# Reshaping a nanobody interface on 4-carboxymuconolactone decarboxylase

The starting design was a 120-residue nanobody (VHH) directed against bacterial 4-carboxymuconolactone decarboxylase. All structures and binding effects described here came from computation, with none measured experimentally.

Target sequence: MTEGEAMSDSNRRARGAAMLQKVYAGIVPVPPEGKSAFADLMLEQLFAEVWTREALSVRDRRLLTMGVIAALGETNTWGIQVRAALANGELTAEQAREALIHLAQYAGYPRASGLLPVTEEAIAAANDAKS

Starting nanobody sequence: QVQLQESGGGLVQAGGSLRLSCAASGSDFIIIGAGWYRQAPGKQRELVAHSSNMEPTKYADSVKGRFTISRDNAKNTVYLQMNSLKPEDTAVYYCNALLLRGLFVTRNYWGQGTQVTVSS

Predicted complex (target, then binder):
Amino acid sequence: MTEGEAMSDSNRRARGAAMLQKVYAGIVPVPPEGKSAFADLMLEQLFAEVWTREALSVRDRRLLTMGVIAALGETNTWGIQVRAALANGELTAEQAREALIHLAQYAGYPRASGLLPVTEEAIAAANDAKS
Amino acid sequence: QVQLQESGGGLVQAGGSLRLSCAASGSDFIIIGAGWYRQAPGKQRELVAHSSNMEPTKYADSVKGRFTISRDNAKNTVYLQMNSLKPEDTAVYYCNALLLRGLFVTRNYWGQGTQVTVSS
């Protein structure tokens, strides 16, 4: 391993960690280095090299990711995304509700209905933080 | 295979202190929220304290000023420091943690509970 390769890997993980914190609005702490290869690869590749690409904004990428989450029915993960989107000012409460309405047409109402309570909880939490 | 292991329960005299711990075993997850709940015989389980990255820390009115929830993310451990214990604090205490796995899958997990008994 060359000196340049080692420094490049360290810089890449640091960029990934910064992007993860931006995407999740500080909700998800940075996983410790070297404890999980899965997490290390996600920081170094997904967050450092995909989320940082300028062709789509963080907001646009979040909406795409929320579509996948809704289709999978991942209720708690959806709630984390809504909270991050509200905290980052990417979506209004009305837009978060609209995103669920839109995705219900494609994912189906039975699956999407499970997301409704966590959406309203996230909105309520965001309103409490402002007051 | 994620497991929550509570510890620190036991028998203590009124006015005493206990520190409950809840350790999440395994890898590839992050604690983003956790809480302590308690259930006395014949009563409904009630929230005692909740800490998360998403909301301010909450305490039941009956424990405010006496109990403190904290987290050590490096150890994947959640704590409940219980001071000035009263007989009415006697209950089984349960840990609940919201764990994010692989940055995509989020689940709540419950521990098995630990008995806290406060003698008068």

Residues are numbered sequentially along each chain, without an antibody numbering scheme.

All three binding loops met the target. In CDR1, Asp28 hydrogen-bonded to target Ser36, while Ile30 and Ile32 rested against target Val28, Pro29, Pro31 and Ile80. In CDR2, Asn53 met target Ile27, and Glu55 formed a salt bridge with target Arg83. CDR3 reached the target's helices, placing Leu103 against Met42 and Phe47, and Phe104 against Thr65, Val68 and Ile69. Further along that loop, Arg107 paired with target Glu74.

Each mutant was built from the working design, meaning the best one so far, and compared with it.

## CDR3 and the helix carrying target Tyr24

Changing Leu103 to Asp in CDR3 gave a mutant predicted to bind far more tightly. The leucine had made only nonpolar contacts, with target Met42 and Phe47. Aspartate stayed against Phe47 and also reached target Tyr24, touching it and forming a hydrogen bond. A tyrosine hydroxyl is a good donor for a carboxylate, so the likely gain was a polar partner that leucine could not supply. This mutant became the working design.

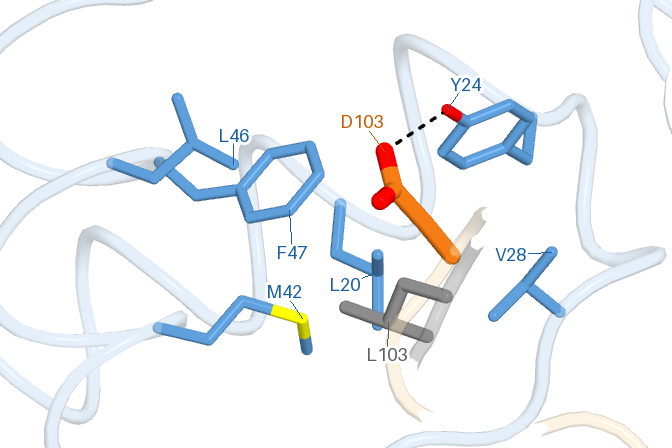
Leu103 to Asp near target Tyr24, Met42 and Phe47, with the old side chain in gray, the new one in orange and target residues in blue. Dashes in these pictures mark polar contacts in a single prediction; only those that persist from model to model count as bonds in the text.

## CDR1 and the target's proline-rich loop

When Ile32 was changed to Val in CDR1, predicted affinity decreased. Isoleucine had rested on target Pro29, whereas valine, shorter by a carbon, only grazed Pro29 and Ile27. Binder Thr106 also traded its hydrogen bond with target Asn76 for bonds with Thr77. The longer side chain probably helped by reaching the proline ring, and Ile32 was kept.

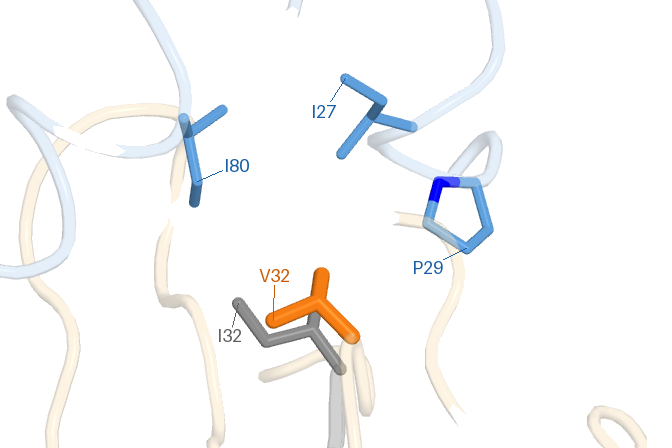
Ile32 to Val beside target Ile27, Pro29 and Ile80.

The next mutant combined Ser27 to Tyr and Ile32 to Glu in CDR1 with Arg107 to Asp in CDR3, and it was predicted to bind much worse. It had no reliable docked arrangement, so only the old contacts offered clues. Ser27 had lain at the edge of the interface near target Lys35 and Ser36. Glu32 would have brought a charge to the nonpolar Pro29, and Asp107 would have faced target Glu74 with a like charge in place of a salt bridge. Any of these could have contributed, and none was retained.

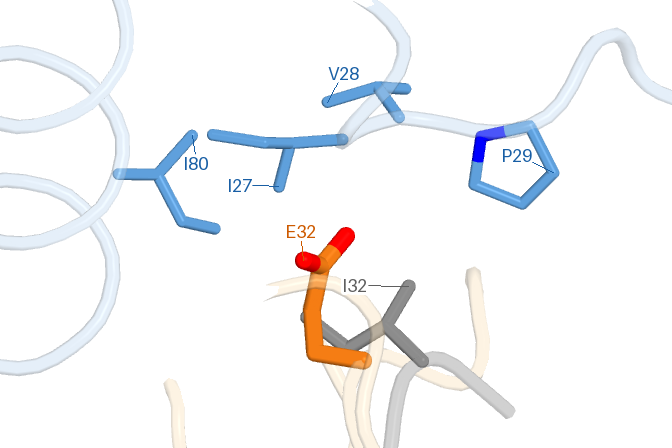
Ile32 to Glu, overlaid on the working design's pose, with target Ile27, Val28, Pro29 and Ile80.

Replacing Ile30 with Val in CDR1 left predicted affinity essentially unchanged. Valine lay against target Pro29 and Pro31 just as isoleucine had, suggesting that the smaller branched side chain was enough for this surface. Elsewhere, binder Ile32 lost its contact with Pro29 and the Arg107 salt bridge disappeared, at no evident net cost. The working design stayed as it was.

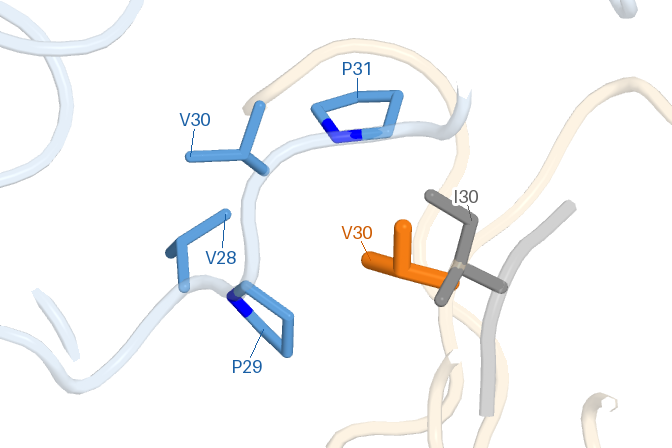
Ile30 to Val against target Val28, Pro29, Val30 and Pro31.

## The patch around target Ile69 and the CDR1 contacts

With Phe104 changed to Tyr in CDR3, the nanobody was predicted to bind far more weakly. The phenylalanine ring had nestled against target Val68, Ile69, Leu72 and Glu74. Tyrosine lost that packing and kept only the backbone hydrogen bond to target Thr77. Its added hydroxyl was probably hard to accommodate on this largely hydrophobic patch, and the substitution was dropped.

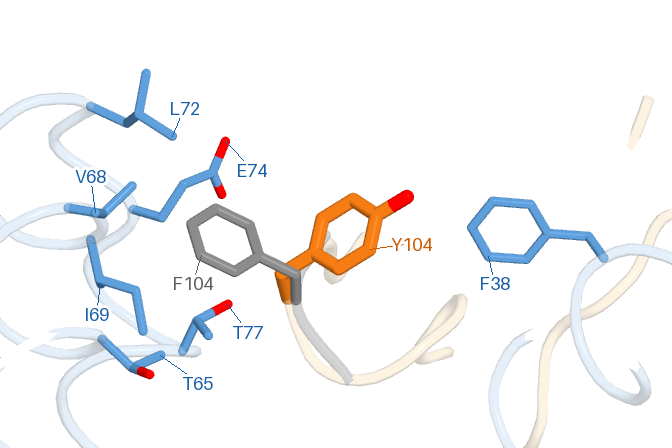
Phe104 to Tyr among target Phe38, Thr65, Val68, Ile69, Leu72, Glu74 and Thr77.

Ser27 to Pro, Ile30 to Leu and Arg107 to Ser together caused a large decrease in predicted affinity. The complex could not be modelled with confidence. Proline may have constrained the CDR1 backbone, leucine changed the branching that had met target Pro29 and Pro31, and serine could not form the salt bridge to target Glu74. Their separate effects remained unknown, and the mutant was set aside.

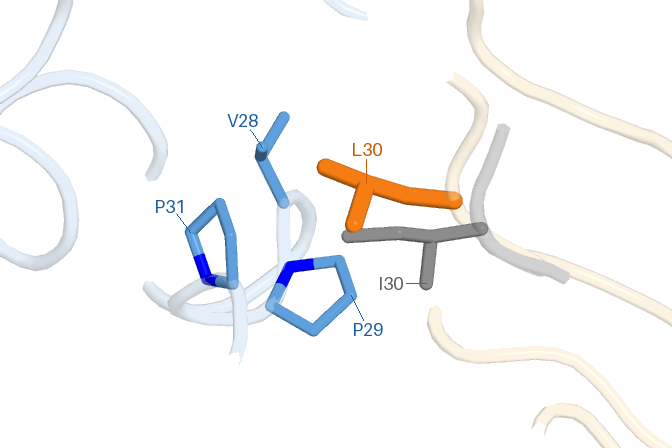
Ile30 to Leu, superimposed on the working design's pose, near target Val28, Pro29 and Pro31.

A mutant carrying Phe104 to Lys was predicted to bind far worse. No dependable pose emerged. Lysine would have placed a positive charge where the ring had covered target Val68, Ile69 and Leu72. Burying a charge is costly, and the nearby target Glu74 apparently did not compensate. The working design kept its phenylalanine.

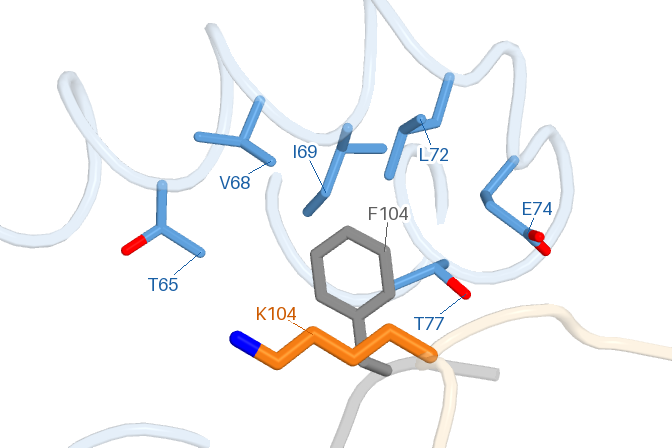
Phe104 to Lys, laid onto the working design's pose, with target Thr65, Val68, Ile69, Leu72, Glu74 and Thr77.

Asp28 to Phe, Ile30 to Val and Phe104 to Ile were then made together, and predicted affinity increased. Phe28 gave up the hydrogen bond to target Ser36 and only brushed Ser36, Phe38 and Ala39. Val30 stayed on the target's prolines. Ile104 preserved the packing on target Val68 and Ile69 and the backbone bond to Thr77, showing that an aliphatic side chain could serve there.

Meanwhile, the unchanged binder Phe29 gained contacts with target Leu20, Pro31 and Ala39, so a better seating of CDR1 may have explained the gain. Val30 alone had been neutral, and neither of the other substitutions was isolated. All three passed into the working design.

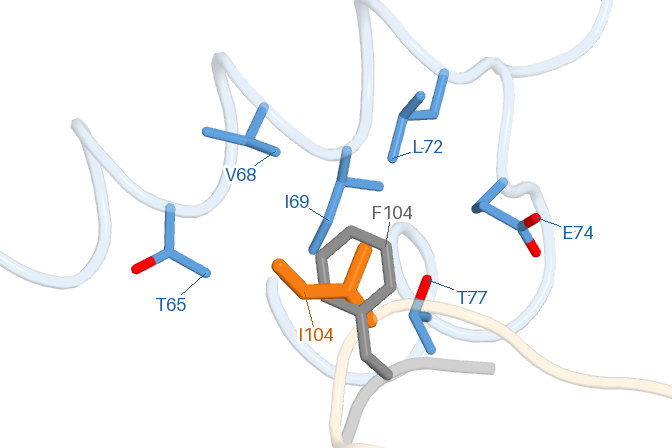
Phe104 to Ile beside target Thr65, Val68, Ile69, Leu72, Glu74 and Thr77.

## The surface between target Leu20 and Phe47

Changing Phe29 to Leu in CDR1 sharply decreased predicted affinity. The ring had spanned target Leu20, Pro31, Ala39, Met42 and Leu43. Leucine kept Ala39 and Met42 and picked up Phe38, but no longer reached the others. Although binder Ile32 and Asp103 gained contacts, Met54 and Leu100 lost some. Hydrophobicity alone seemed insufficient at this site, which probably needed the breadth of the ring, so Phe29 stayed.

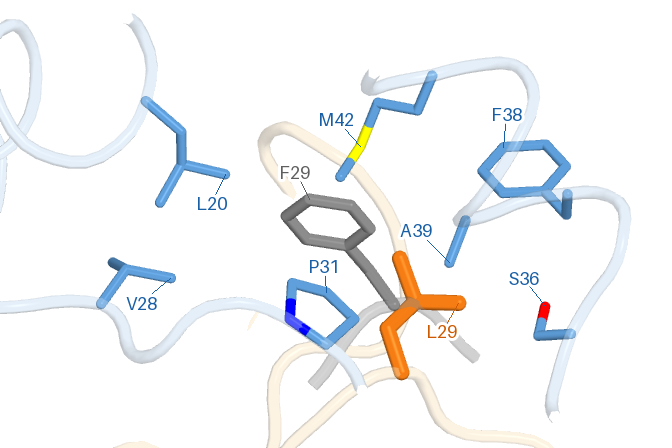
Phe29 to Leu among target Leu20, Val28, Pro31, Ser36, Phe38, Ala39 and Met42.

The combination of Ile32 to Leu, Asp103 to Leu and Thr106 to Asn was predicted to bind much more weakly. Leu32 lay more fully against the target, at Val28 and Ile80. Leu103 met target Met42, Leu46 and Phe47 but lost the hydrogen bond to Tyr24. Asn106 bonded to target Asn76 and Thr77, where threonine had bonded to Glu74 and Asn76. Binder Phe29 also slipped off Leu20 and Leu43. The loss agreed with the earlier preference for Asp103, though that reversal could not take all the blame. None of these substitutions was carried forward.

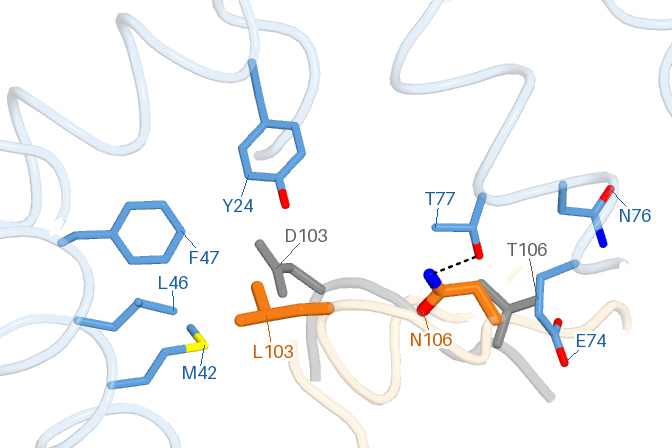
Asp103 to Leu and Thr106 to Asn, with target Tyr24, Met42, Leu46, Phe47, Glu74, Asn76 and Thr77.

## CDR1 and CDR2 along target Ile27 to Pro31

After Ile31 was changed to Trp in CDR1, the design was predicted to bind worse. Both side chains made only glancing contact with target Pro29, so the local contacts did not explain the result. Binder Ile32 gained packing while Asp103 lost its packing on target Tyr24 and Phe47, hinting at an indirect shift. Ile31 was retained.

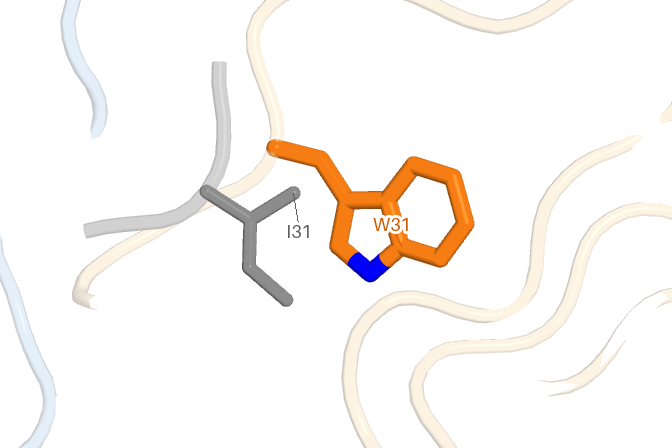
Ile31 to Trp, with no target residue close enough to be drawn.

Predicted affinity decreased steeply for a mutant with Phe28 to Val, Val30 to Ile and Ile104 to Phe. Its placement on the target was uncertain, leaving no new contacts to interpret. Ile30 and Phe104 had both been present in earlier well-docked designs, which cast some suspicion on Val28, near target Ser36, Phe38 and Ala39. The combination itself could also have been responsible. The working design was unchanged.

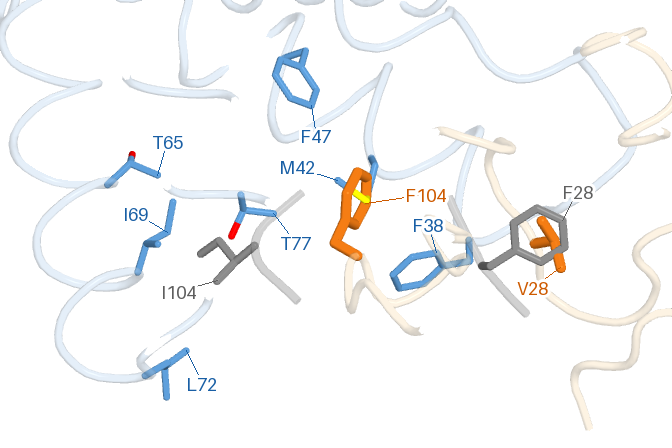
Ile104 to Phe and Phe28 to Val, overlaid on the working design's pose, with target Phe38, Met42, Phe47, Thr65, Ile69, Leu72 and Thr77.

The substitution of Val30 to Phe gave a design predicted to bind far worse. The ring kept valine's contacts with target Pro29 and Pro31 and added Val28 and Met42. However, neighboring binder Phe29 lost target Leu20, Pro31 and Leu43. The larger residue appeared to gain its contacts by displacing a more valuable neighbor, and it was discarded.

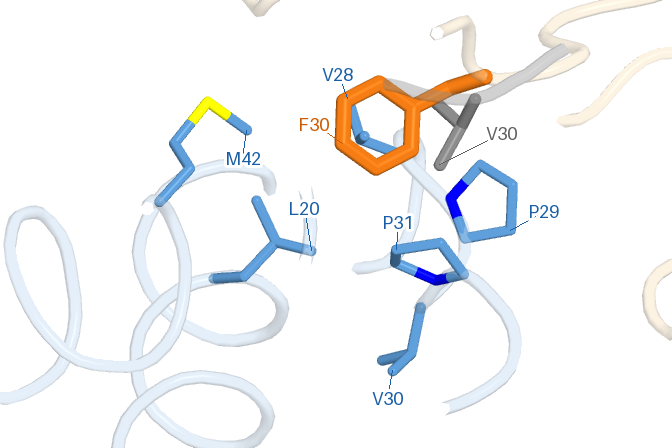
Val30 to Phe near target Leu20, Val28, Pro29, Val30, Pro31 and Met42.

With Asn53 changed to Val in CDR2, the nanobody was predicted to bind more tightly. Asparagine had touched target Ile27 and hydrogen-bonded to its backbone. Valine kept only the packing, while binder Met54 gained a contact with target Asn76. A nonpolar side chain may have suited Ile27 better, since an exposed hydrogen bond often does little more than replace one with water. Val53 joined the working design.

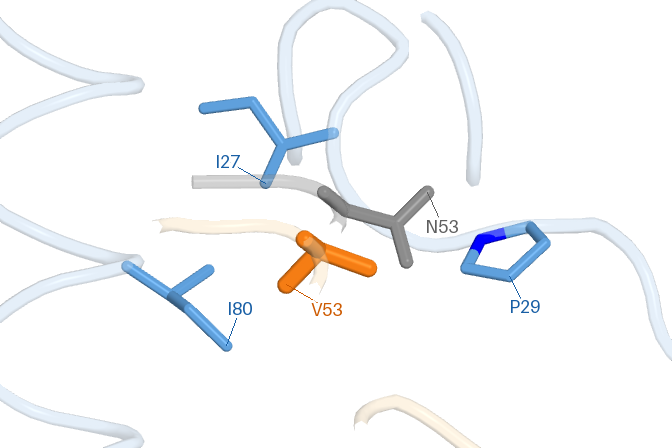
Asn53 to Val beside target Ile27, Pro29 and Ile80.

Combining Phe29 to Lys in CDR1 with Leu98 to Met and Gly102 to Pro in CDR3 greatly decreased predicted affinity. No trustworthy pose was obtained. Lysine would have put a charge in the hydrophobic site around target Leu20, Met42 and Leu43. Methionine replaced a leucine resting on target Asn76, and proline would have stiffened the loop near target Phe38 and Met42. Losing Phe29 was a plausible cause, but it was not isolated here, and the mutant was not adopted.

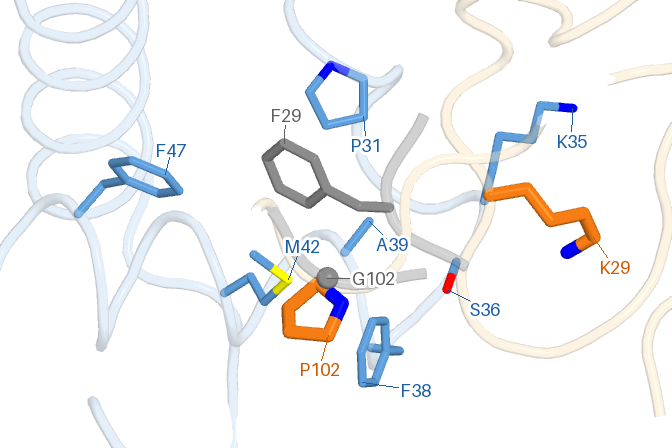
Phe29 to Lys and Gly102 to Pro, superimposed on the working design's pose, with target Pro31, Lys35, Ser36, Phe38, Ala39, Met42 and Phe47.

## What the target asked of a binder

The best design carried Asp28 to Phe, Ile30 to Val, Asn53 to Val, Leu103 to Asp and Phe104 to Ile. It had a confidently modelled interface and was predicted to bind far more tightly than the starting nanobody.

Final nanobody sequence: QVQLQESGGGLVQAGGSLRLSCAASGSFFVIIGAGWYRQAPGKQRELVAHSSVMEPTKYADSVKGRFTISRDNAKNTVYLQMNSLKPEDTAVYYCNALLLRGDIVTRNYWGQGTQVTVSS

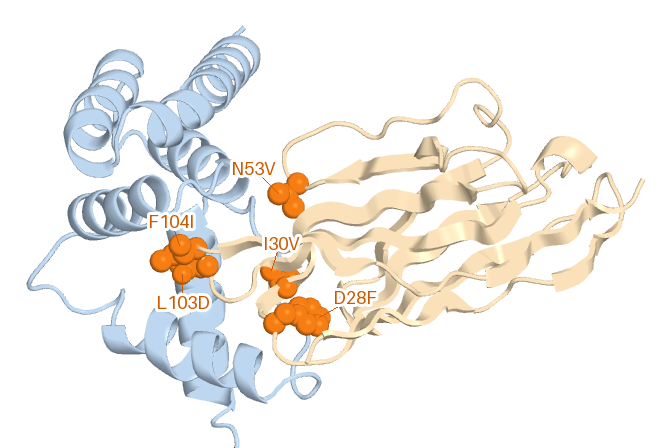
The whole final complex, with the target in pale blue, the binder in pale orange and side chains that differ from the start as orange spheres.

The predictions favored hydrophobic side chains of well-matched size around a specific polar contact. Binder position 29 was best served by phenylalanine, spanning the target surface from Leu20 to Phe47, with a compact valine or isoleucine at 30 on the target's prolines. Position 103 favored aspartate facing target Tyr24. Position 104 suited a nonpolar residue on target Val68 and Ile69, with its backbone bonded to Thr77. Valine at 53 and isoleucine at 32 were preferred along the target's loop, while Met54, Leu98 and Thr106 supported the interface around target Asn76.

The predictions argued against a hydroxyl or positive charge at binder position 104, smaller side chains at 29 or 32, and bulky aromatics at 30 or 31. They gave little reason to pursue extra contacts when those came at the expense of Phe29 or Asp103.